User: My target is a carrier domain-containing protein from Micromonosporaceae. Where does my nanobody sit on it?

Target: MTAATLEADLAALVAQASEGGITAADALAEQESLGLLGLTSLGFLRLIHAVERGYGVALDLDDDVSFMDTVASLAAHLREQGI

Starting nanobody: QLQLQESGPGLVKPSETLSLTCTVSGGSIGSSDSLWGWIRQPPGKGLEWIGHIDSSGTTDYNPSLENRVTISVDTSKNQFSLKLSSVTAADTAVYYCARLELDPNNGRLSFYRGQGTLVTVSS

Folding the sequences together gives this model.
Amino acid sequence: MTAATLEADLAALVAQASEGGITAADALAEQESLGLLGLTSLGFLRLIHAVERGYGVALDLDDDVSFMDTVASLAAHLREQGI
Amino acid sequence: QLQLQESGPGLVKPSETLSLTCTVSGGSIGSSDSLWGWIRQPPGKGLEWIGHIDSSGTTDYNPSLENRVTISVDTSKNQFSLKLSSVTAADTAVYYCARLELDPNNGRLSFYRGQGTLVTVSS
Repeated sequence: MTAATLEADLAALVAQASEGGITAADALAEQESLGLLGLTSLGFLRLIHAVERGYGVALDLDDDVSFMDTVASLAAHLREQGI
Repeated sequence: QLQLQESGPGLVKPSETLSLTCTVSGGSIGSSDSLWGWIRQPPGKGLEWIGHIDSSGTTDYNPSLENRVTISVDTSKNQFSLKLSSVTAADTAVYYCARLELDPNNGRLSFYRGQGTLVTVSS
């Protein structure tokens, strides 16, 4: 349940960040970028905040933010931080 | 290429207004699809978003700070600014200006941040 639910939890956060414009199922299926589904710069910002609050982490928003591209890459990034 | 530089006083007295300016070079604030924002990191703590302004002048502030925050843009100087009123010691932090942008061709997120400037609130 818990390992499989990280991606599901993140997909739900994407749906919330888009205020319903993106479904959790579509977020899970996206393999290139959530921006192609219509997640806006504001939506990405909301997602960043929700992840930091929900998992008690600080996301490194330095030079390379490609880990934010998809639910899968975000999940992998969080797992590297021990989530 | 794109560079953001924070400037302003490093020391501010309690109850006064913290005022910072971000000077942007290598790009234009007036171009579409960018959010221009301020973030801060108090000593030993995580990053906190303060707020942002888009190219049309529409602002969105962190609700915990919104009654004390003003972000504005001056396109003629290619600058945007932060004013945080009624500061206390809790507002001591490294302050960064930043740009969040989506590439319209591939939908990928870009994040650019300045080097940061420490602002200390102390009597």

Expert: On a largely helical site, where hydrophobic target residues such as Leu42, Phe44, Leu45, Val65 and Met68 are accompanied by charged Glu32, Arg46, Asp62 and Asp69. All structures and outcomes here are computed, not measured, so real binding may differ. Numbering runs sequentially along each chain, without an antibody scheme.

User: Do N106T and G107R damage the interface?

Expert: No, predicted binding improves greatly, making this the running best. In CDR3, Arg107 keeps glycine's backbone hydrogen bond to target Ser33, adds bonds to the backbone of target Gly35 and Leu39, and rests against Gly35 and Leu36. Binder Asp33 also gains a bond to target Ser41. Position 106 stays peripheral, so arginine's reach is the likelier cause.

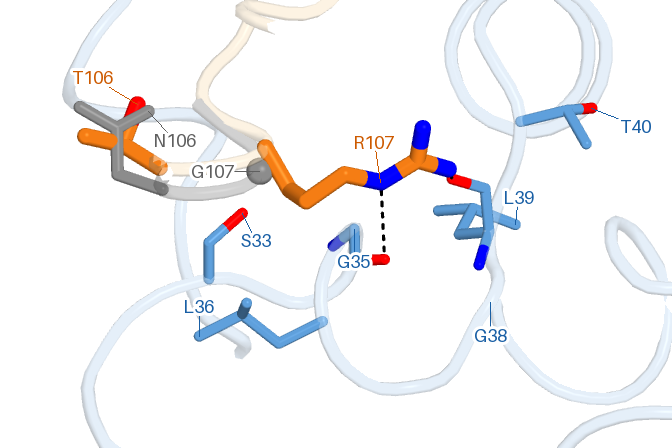
G107R and N106T near target Ser33, Gly35, Leu36 and Leu39, with old side chains gray, new ones orange and target residues blue. Each close-up shows one of several predicted models, with close polar atoms joined by dashes; the text follows the consensus of the predictions, so the two can differ.

User: Does S34H with L109G improve binding, or is it a liability?

Expert: It's a severe predicted liability, leaving no reliable placement for the nanobody. Ser34 in CDR1 only grazes target Ser41, whereas Leu109 in CDR3 nestles against target Phe44, Val65 and Met68. Stripping away that hydrophobic side chain plausibly costs more.

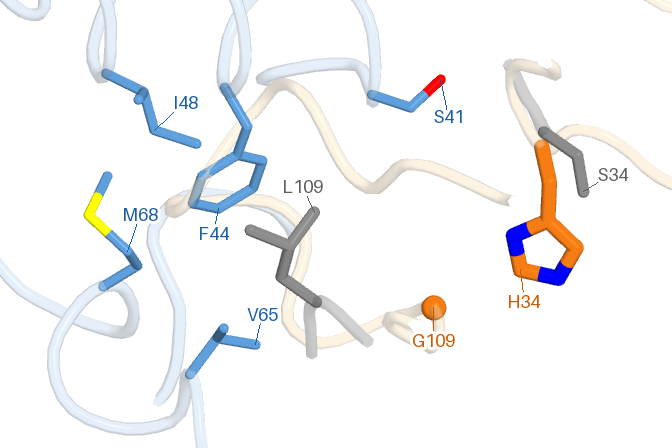
L109G and S34H laid onto the earlier pose, near target Ser41, Phe44, Val65 and Met68.

User: I'm considering ordering L102Q with R108K. Does it bind better or worse than the running best?

Expert: Much worse, by prediction. In CDR3, Gln102 hydrogen-bonds to the backbone of target Leu39 and Ser41, but puts a polar group beside Phe44. Lys108 keeps arginine's salt bridge to target Asp69 and loses the one to Glu32. Binder Asp33 also loses its bonds to target Ser41. Either swap could be responsible.

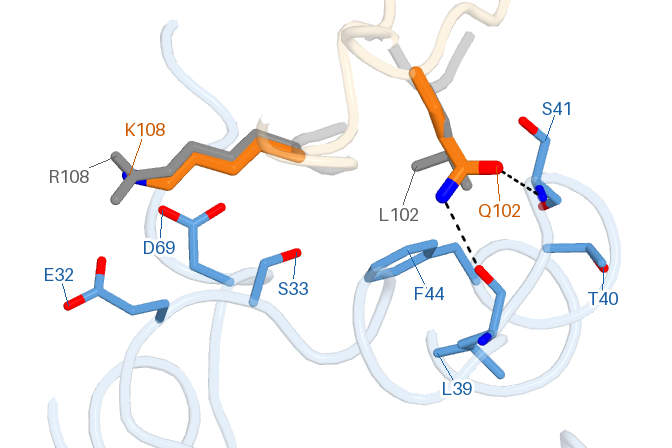
L102Q and R108K near target Glu32, Leu39, Ser41, Phe44 and Asp69.

User: For R108T with L109W, which way does binding move?

Expert: Sharply downward in the prediction, with no dependable bound arrangement. Threonine cannot replace Arg108's salt bridges to target Glu32 and Asp69, and tryptophan may be too bulky for Leu109's hydrophobic patch.

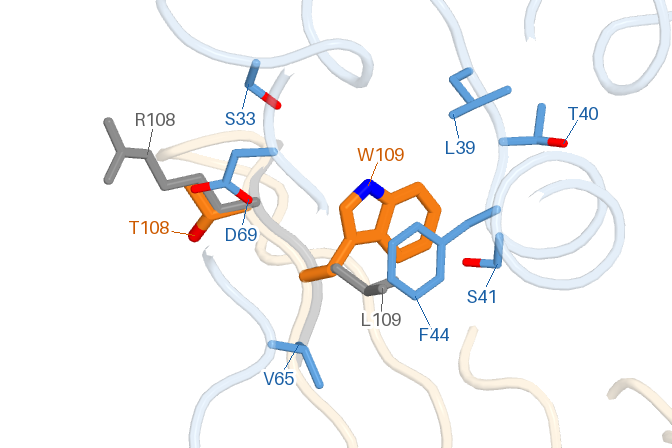
L109W and R108T near target Phe44, Val65 and Asp69.

User: Is S34Y with D60L an upgrade?

Expert: No, it's a predicted downgrade. In CDR2, Asp60 only brushes target Leu42, while Leu60 lies against Leu42, Leu45 and Arg46. However, Tyr34 finds no lasting contact, and binder Asp33 loses its hydrogen bonds to target Ser41. The added packing apparently doesn't compensate.

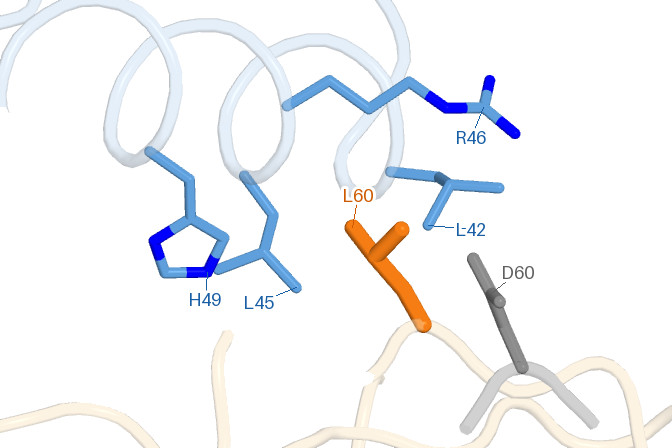
D60L near target Leu42, Leu45 and Arg46.

User: Would R107G with R108H harm the interface?

Expert: Yes, modelled binding suffers badly. Gly107 retains only the backbone bond to target Ser33. His108 hydrogen-bonds to target Asp69, but the salt bridges disappear, as expected for a shorter, mostly neutral side chain.

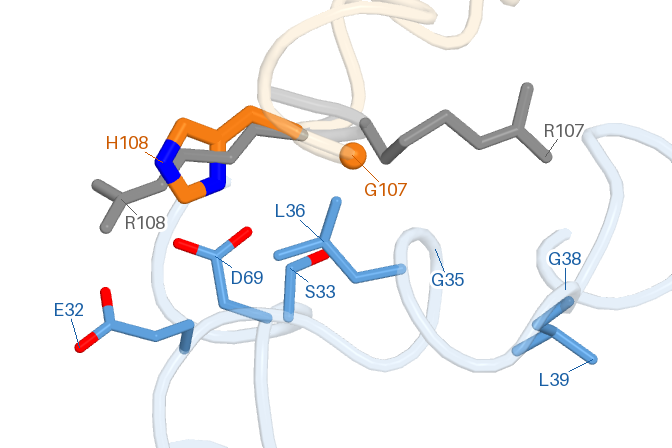
R107G and R108H near target Glu32, Ser33, Gly35 and Asp69.

User: Is S34Q with F111I a help or a liability?

Expert: Neither; it's predicted to be about neutral, so the running best stays. Gln34 makes no stable contact. In CDR3, Ile111 keeps phenylalanine's packing against target Leu61 and Val65, though not Asp62, suggesting that an aromatic ring is optional here.

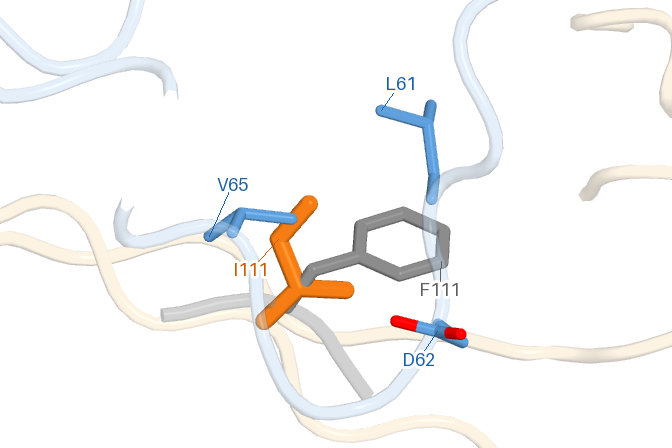
F111I near target Leu61, Asp62 and Val65.

User: If I order L35A with T106I, should I expect better or worse binding?

Expert: Worse; predicted binding drops. Leu35 in CDR1 spans target Ser41, Leu42 and Leu45, while alanine reaches only Ser41, and position 106 remains marginal. Binder Asp60 gains a salt bridge to target Arg46 as binder Arg108 loses its bridge to target Glu32. Reduced hydrophobic coverage is a plausible cause.

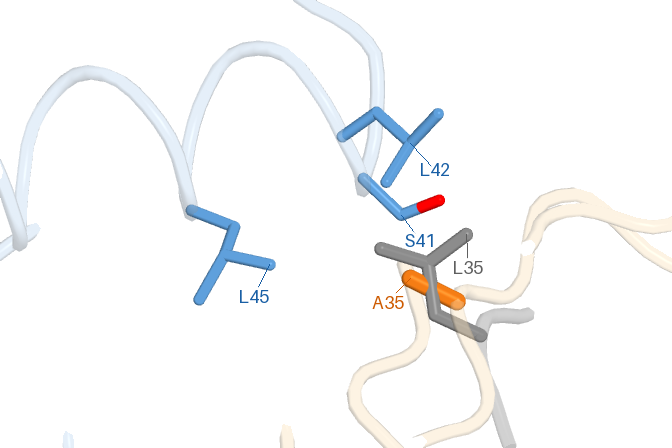
L35A near target Ser41, Leu42 and Leu45.

User: Which direction does S34A with R107G take binding?

Expert: Steeply downward, as computed. Ala34 gives up only a glancing contact with target Ser41, but Gly107 gives up arginine's hold on target Gly35, Leu36 and Leu39, probably the larger loss.

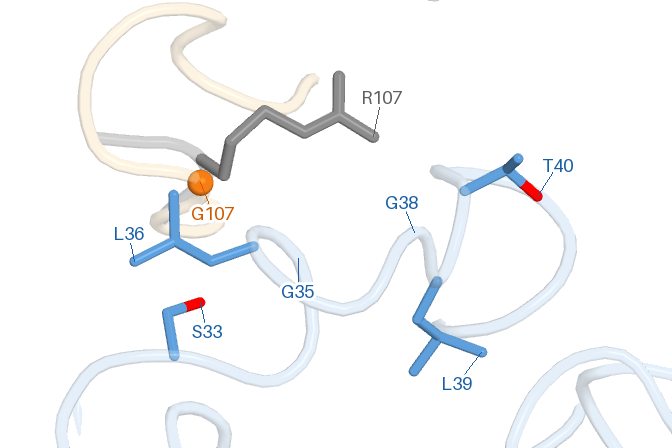
R107G near target Ser33, Gly35, Leu36 and Leu39.

User: Is R108G with F111G a step up from the running best?

Expert: No, it's a large predicted step down, and the complex becomes uncertain. These swaps remove the side chains that meet target Glu32 and Asp69, and Leu61, Asp62 and Val65. The glycines may also loosen CDR3.

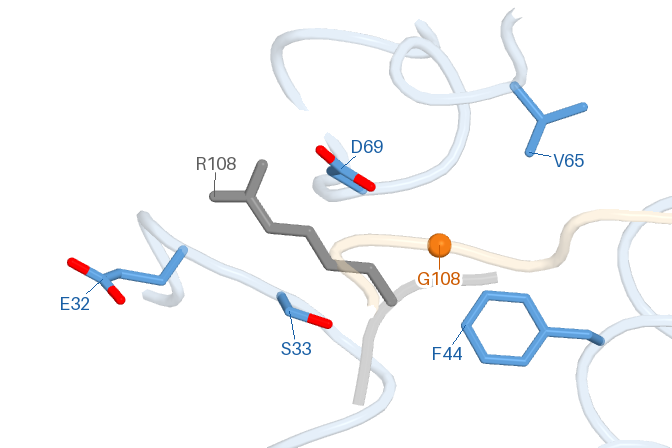
R108G near target Glu32 and Asp69.

User: Does R107I with L109V damage the interface?

Expert: Yes, binding is expected to suffer heavily, and no trustworthy pose emerges. Isoleucine's side chain cannot donate Arg107's hydrogen bonds, and valine may fall short of target Phe44, Val65 and Met68, which Leu109 reaches.

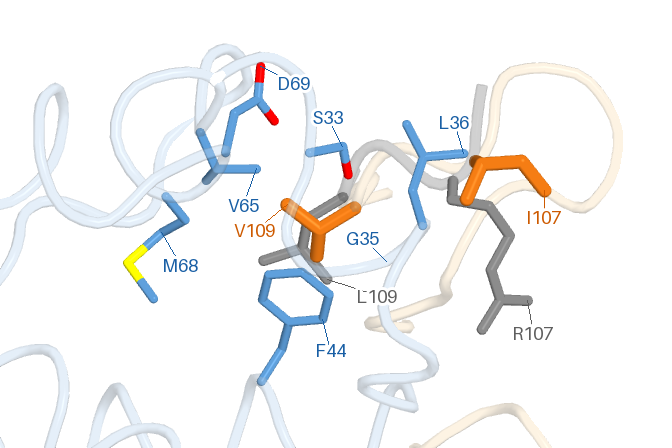
R107I and L109V near target Gly35, Leu36, Phe44, Val65 and Met68.

User: Does S34A with D60E help or hinder?

Expert: It improves predicted binding and becomes the running best. Glutamate is one carbon longer than aspartate, and Glu60 trades a faint touch on target Leu42 for a salt bridge with Arg46. That probably drives the gain, since Ala34 has no steady partner and binder Asp33 loses a bond to target Ser41's backbone.

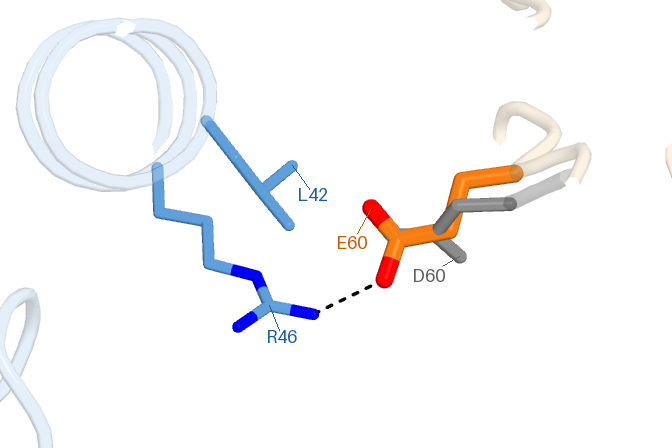
D60E near target Leu42 and Arg46.

User: Before I order R107I with L109Y, does it bind better or worse?

Expert: Far worse in the prediction, with no convincing docked position. Arginine's contacts around target Gly35 are again at stake, and tyrosine may crowd the patch by target Phe44 that leucine fits. Their effects can't be separated.

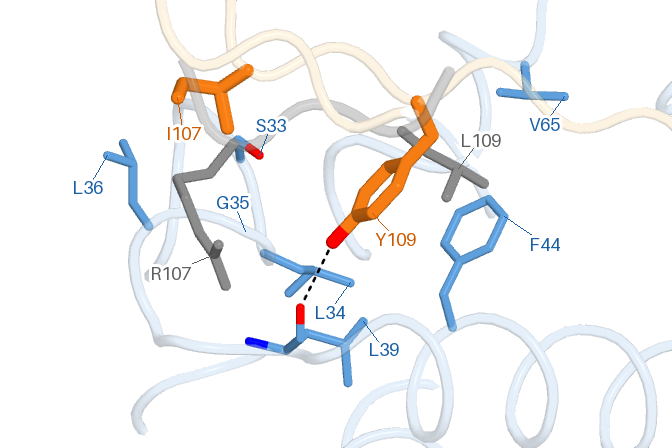
R107I and L109Y near target Gly35, Leu36, Phe44 and Val65.

User: For D33Q with L100Y, what is the direction of change?

Expert: Strongly downward, as modelled. In CDR1, Gln33 loses aspartate's hydrogen bonds to target Ser41. In CDR3, Tyr100 keeps leucine's contact with target Leu45 and extends to Ser41, while binder Leu35 loses its packing against target Ser41, Leu42 and Leu45. The ring may be displacing it.

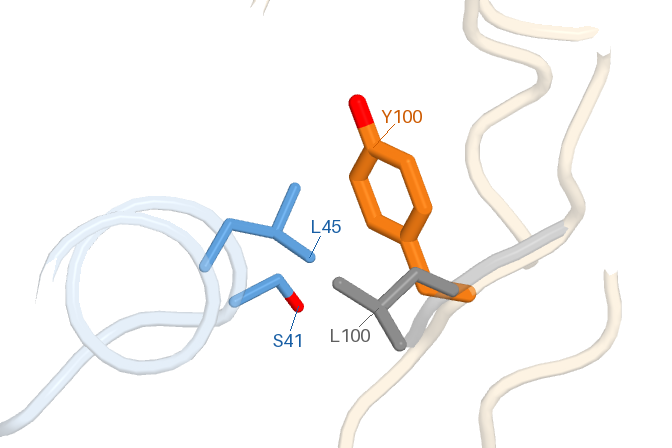
L100Y near target Ser41 and Leu45.

User: Is D33L with W36D an upgrade?

Expert: Yes, a predicted upgrade, and the new running best, though the contacts don't readily explain it. Leu33 merely skims target Ser41, where aspartate hydrogen-bonds, and CDR1 position 36 has no steady contact before or after. Framework Arg113 gains a salt bridge to target Asp62, and binder His52 meets target Leu42, yet binder Arg107 loses its bonds to target Gly35 and Leu39.

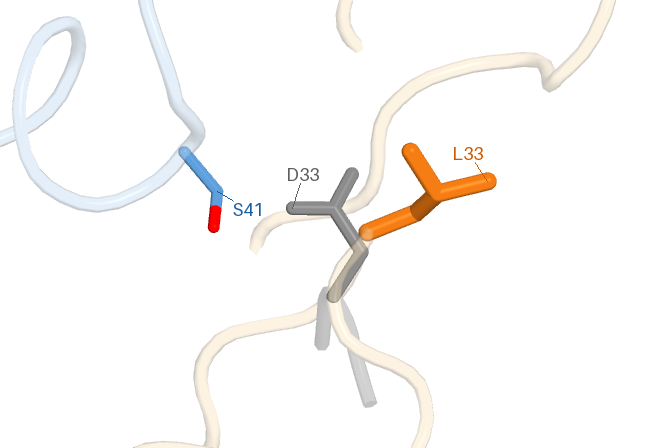
D33L near target Ser41.

User: Would L33N with R108H hurt the interface?

Expert: Yes, predicted binding suffers. Asn33 gains a backbone hydrogen bond to target Ser41, but His108 replaces the salt bridges to target Glu32 and Asp69 with a hydrogen bond to Asp69. The lost charge probably outweighs the gain.

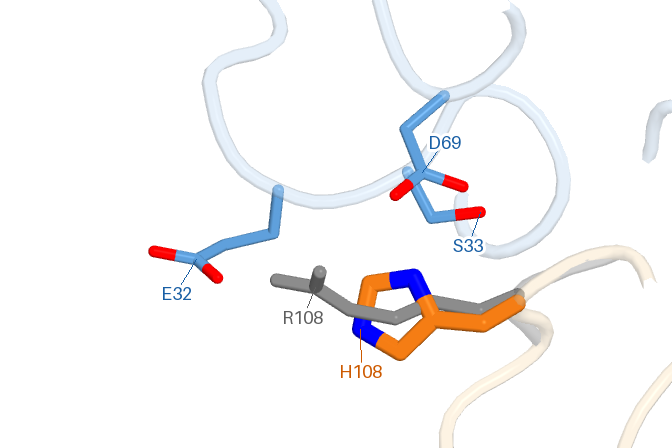
R108H near target Glu32 and Asp69.

User: Does L35Y with L100Y improve binding, or is it a liability?

Expert: It's a major predicted liability. Tyr35 loses leucine's contacts with target Leu42 and Leu45 and scarcely reaches Ser41, while Tyr100 again spreads onto target Ser41. Binder His52 lets go of target Leu45, and binder Arg108 of target Glu32. The rings seem too large here.

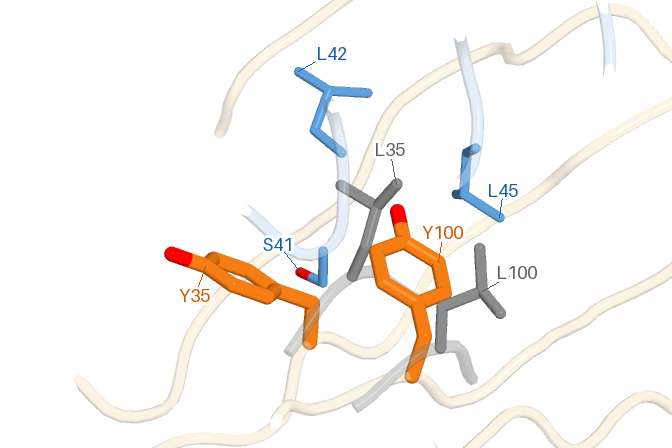
L100Y and L35Y near target Ser41, Leu42 and Leu45.

User: Which design comes out best overall?

Expert: The one carrying D33L, S34A, W36D, D60E, N106T and G107R. It is predicted to bind far better than the start, with a confidently modelled interface.

Final nanobody: QLQLQESGPGLVKPSETLSLTCTVSGGSIGSSLALDGWIRQPPGKGLEWIGHIDSSGTTEYNPSLENRVTISVDTSKNQFSLKLSSVTAADTAVYYCARLELDPNTRRLSFYRGQGTLVTVSS

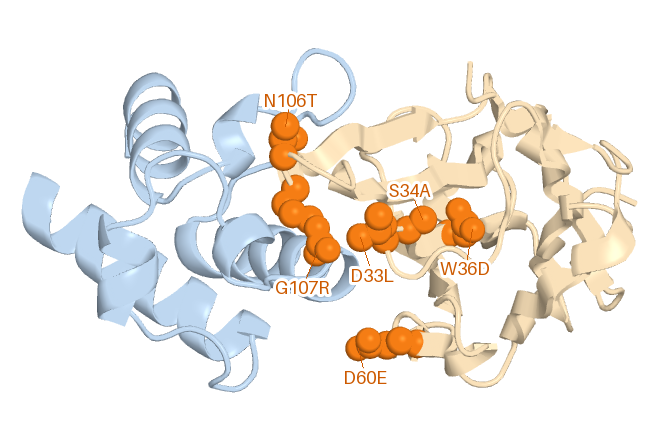
The whole final complex, target pale blue and binder pale orange, with side chains that differ from the start as orange spheres.

User: What does this target want from a binder?

Expert: The predictions favor medium-sized hydrophobic side chains supported by long charged ones, although the swaps come in pairs, so each position's preference is an inference. Binder Leu35, His52 and Leu100 together cover target Leu42 and Leu45, and framework Trp49 meets target His49. Binder Leu102 and Leu109 lie against target Phe44, with Leu109 extending to target Val65 and Met68. Binder position 111 seems to accept phenylalanine or isoleucine against target Leu61.

Among the binder's charged residues, they favor Arg107 along target Gly35 and Leu36, Arg108 bridging target Glu32 and Asp69, Glu60 facing target Arg46, and Arg113 facing target Asp62.

They disfavor designs that replace binder Arg107 or Arg108, shrink or enlarge Leu35 or Leu109, or put tyrosine at 100 or glutamine at 102. Hydrogen bonds from binder position 33 appear dispensable, and a new contact is no sign of progress when established packing or salt bridges vanish with it.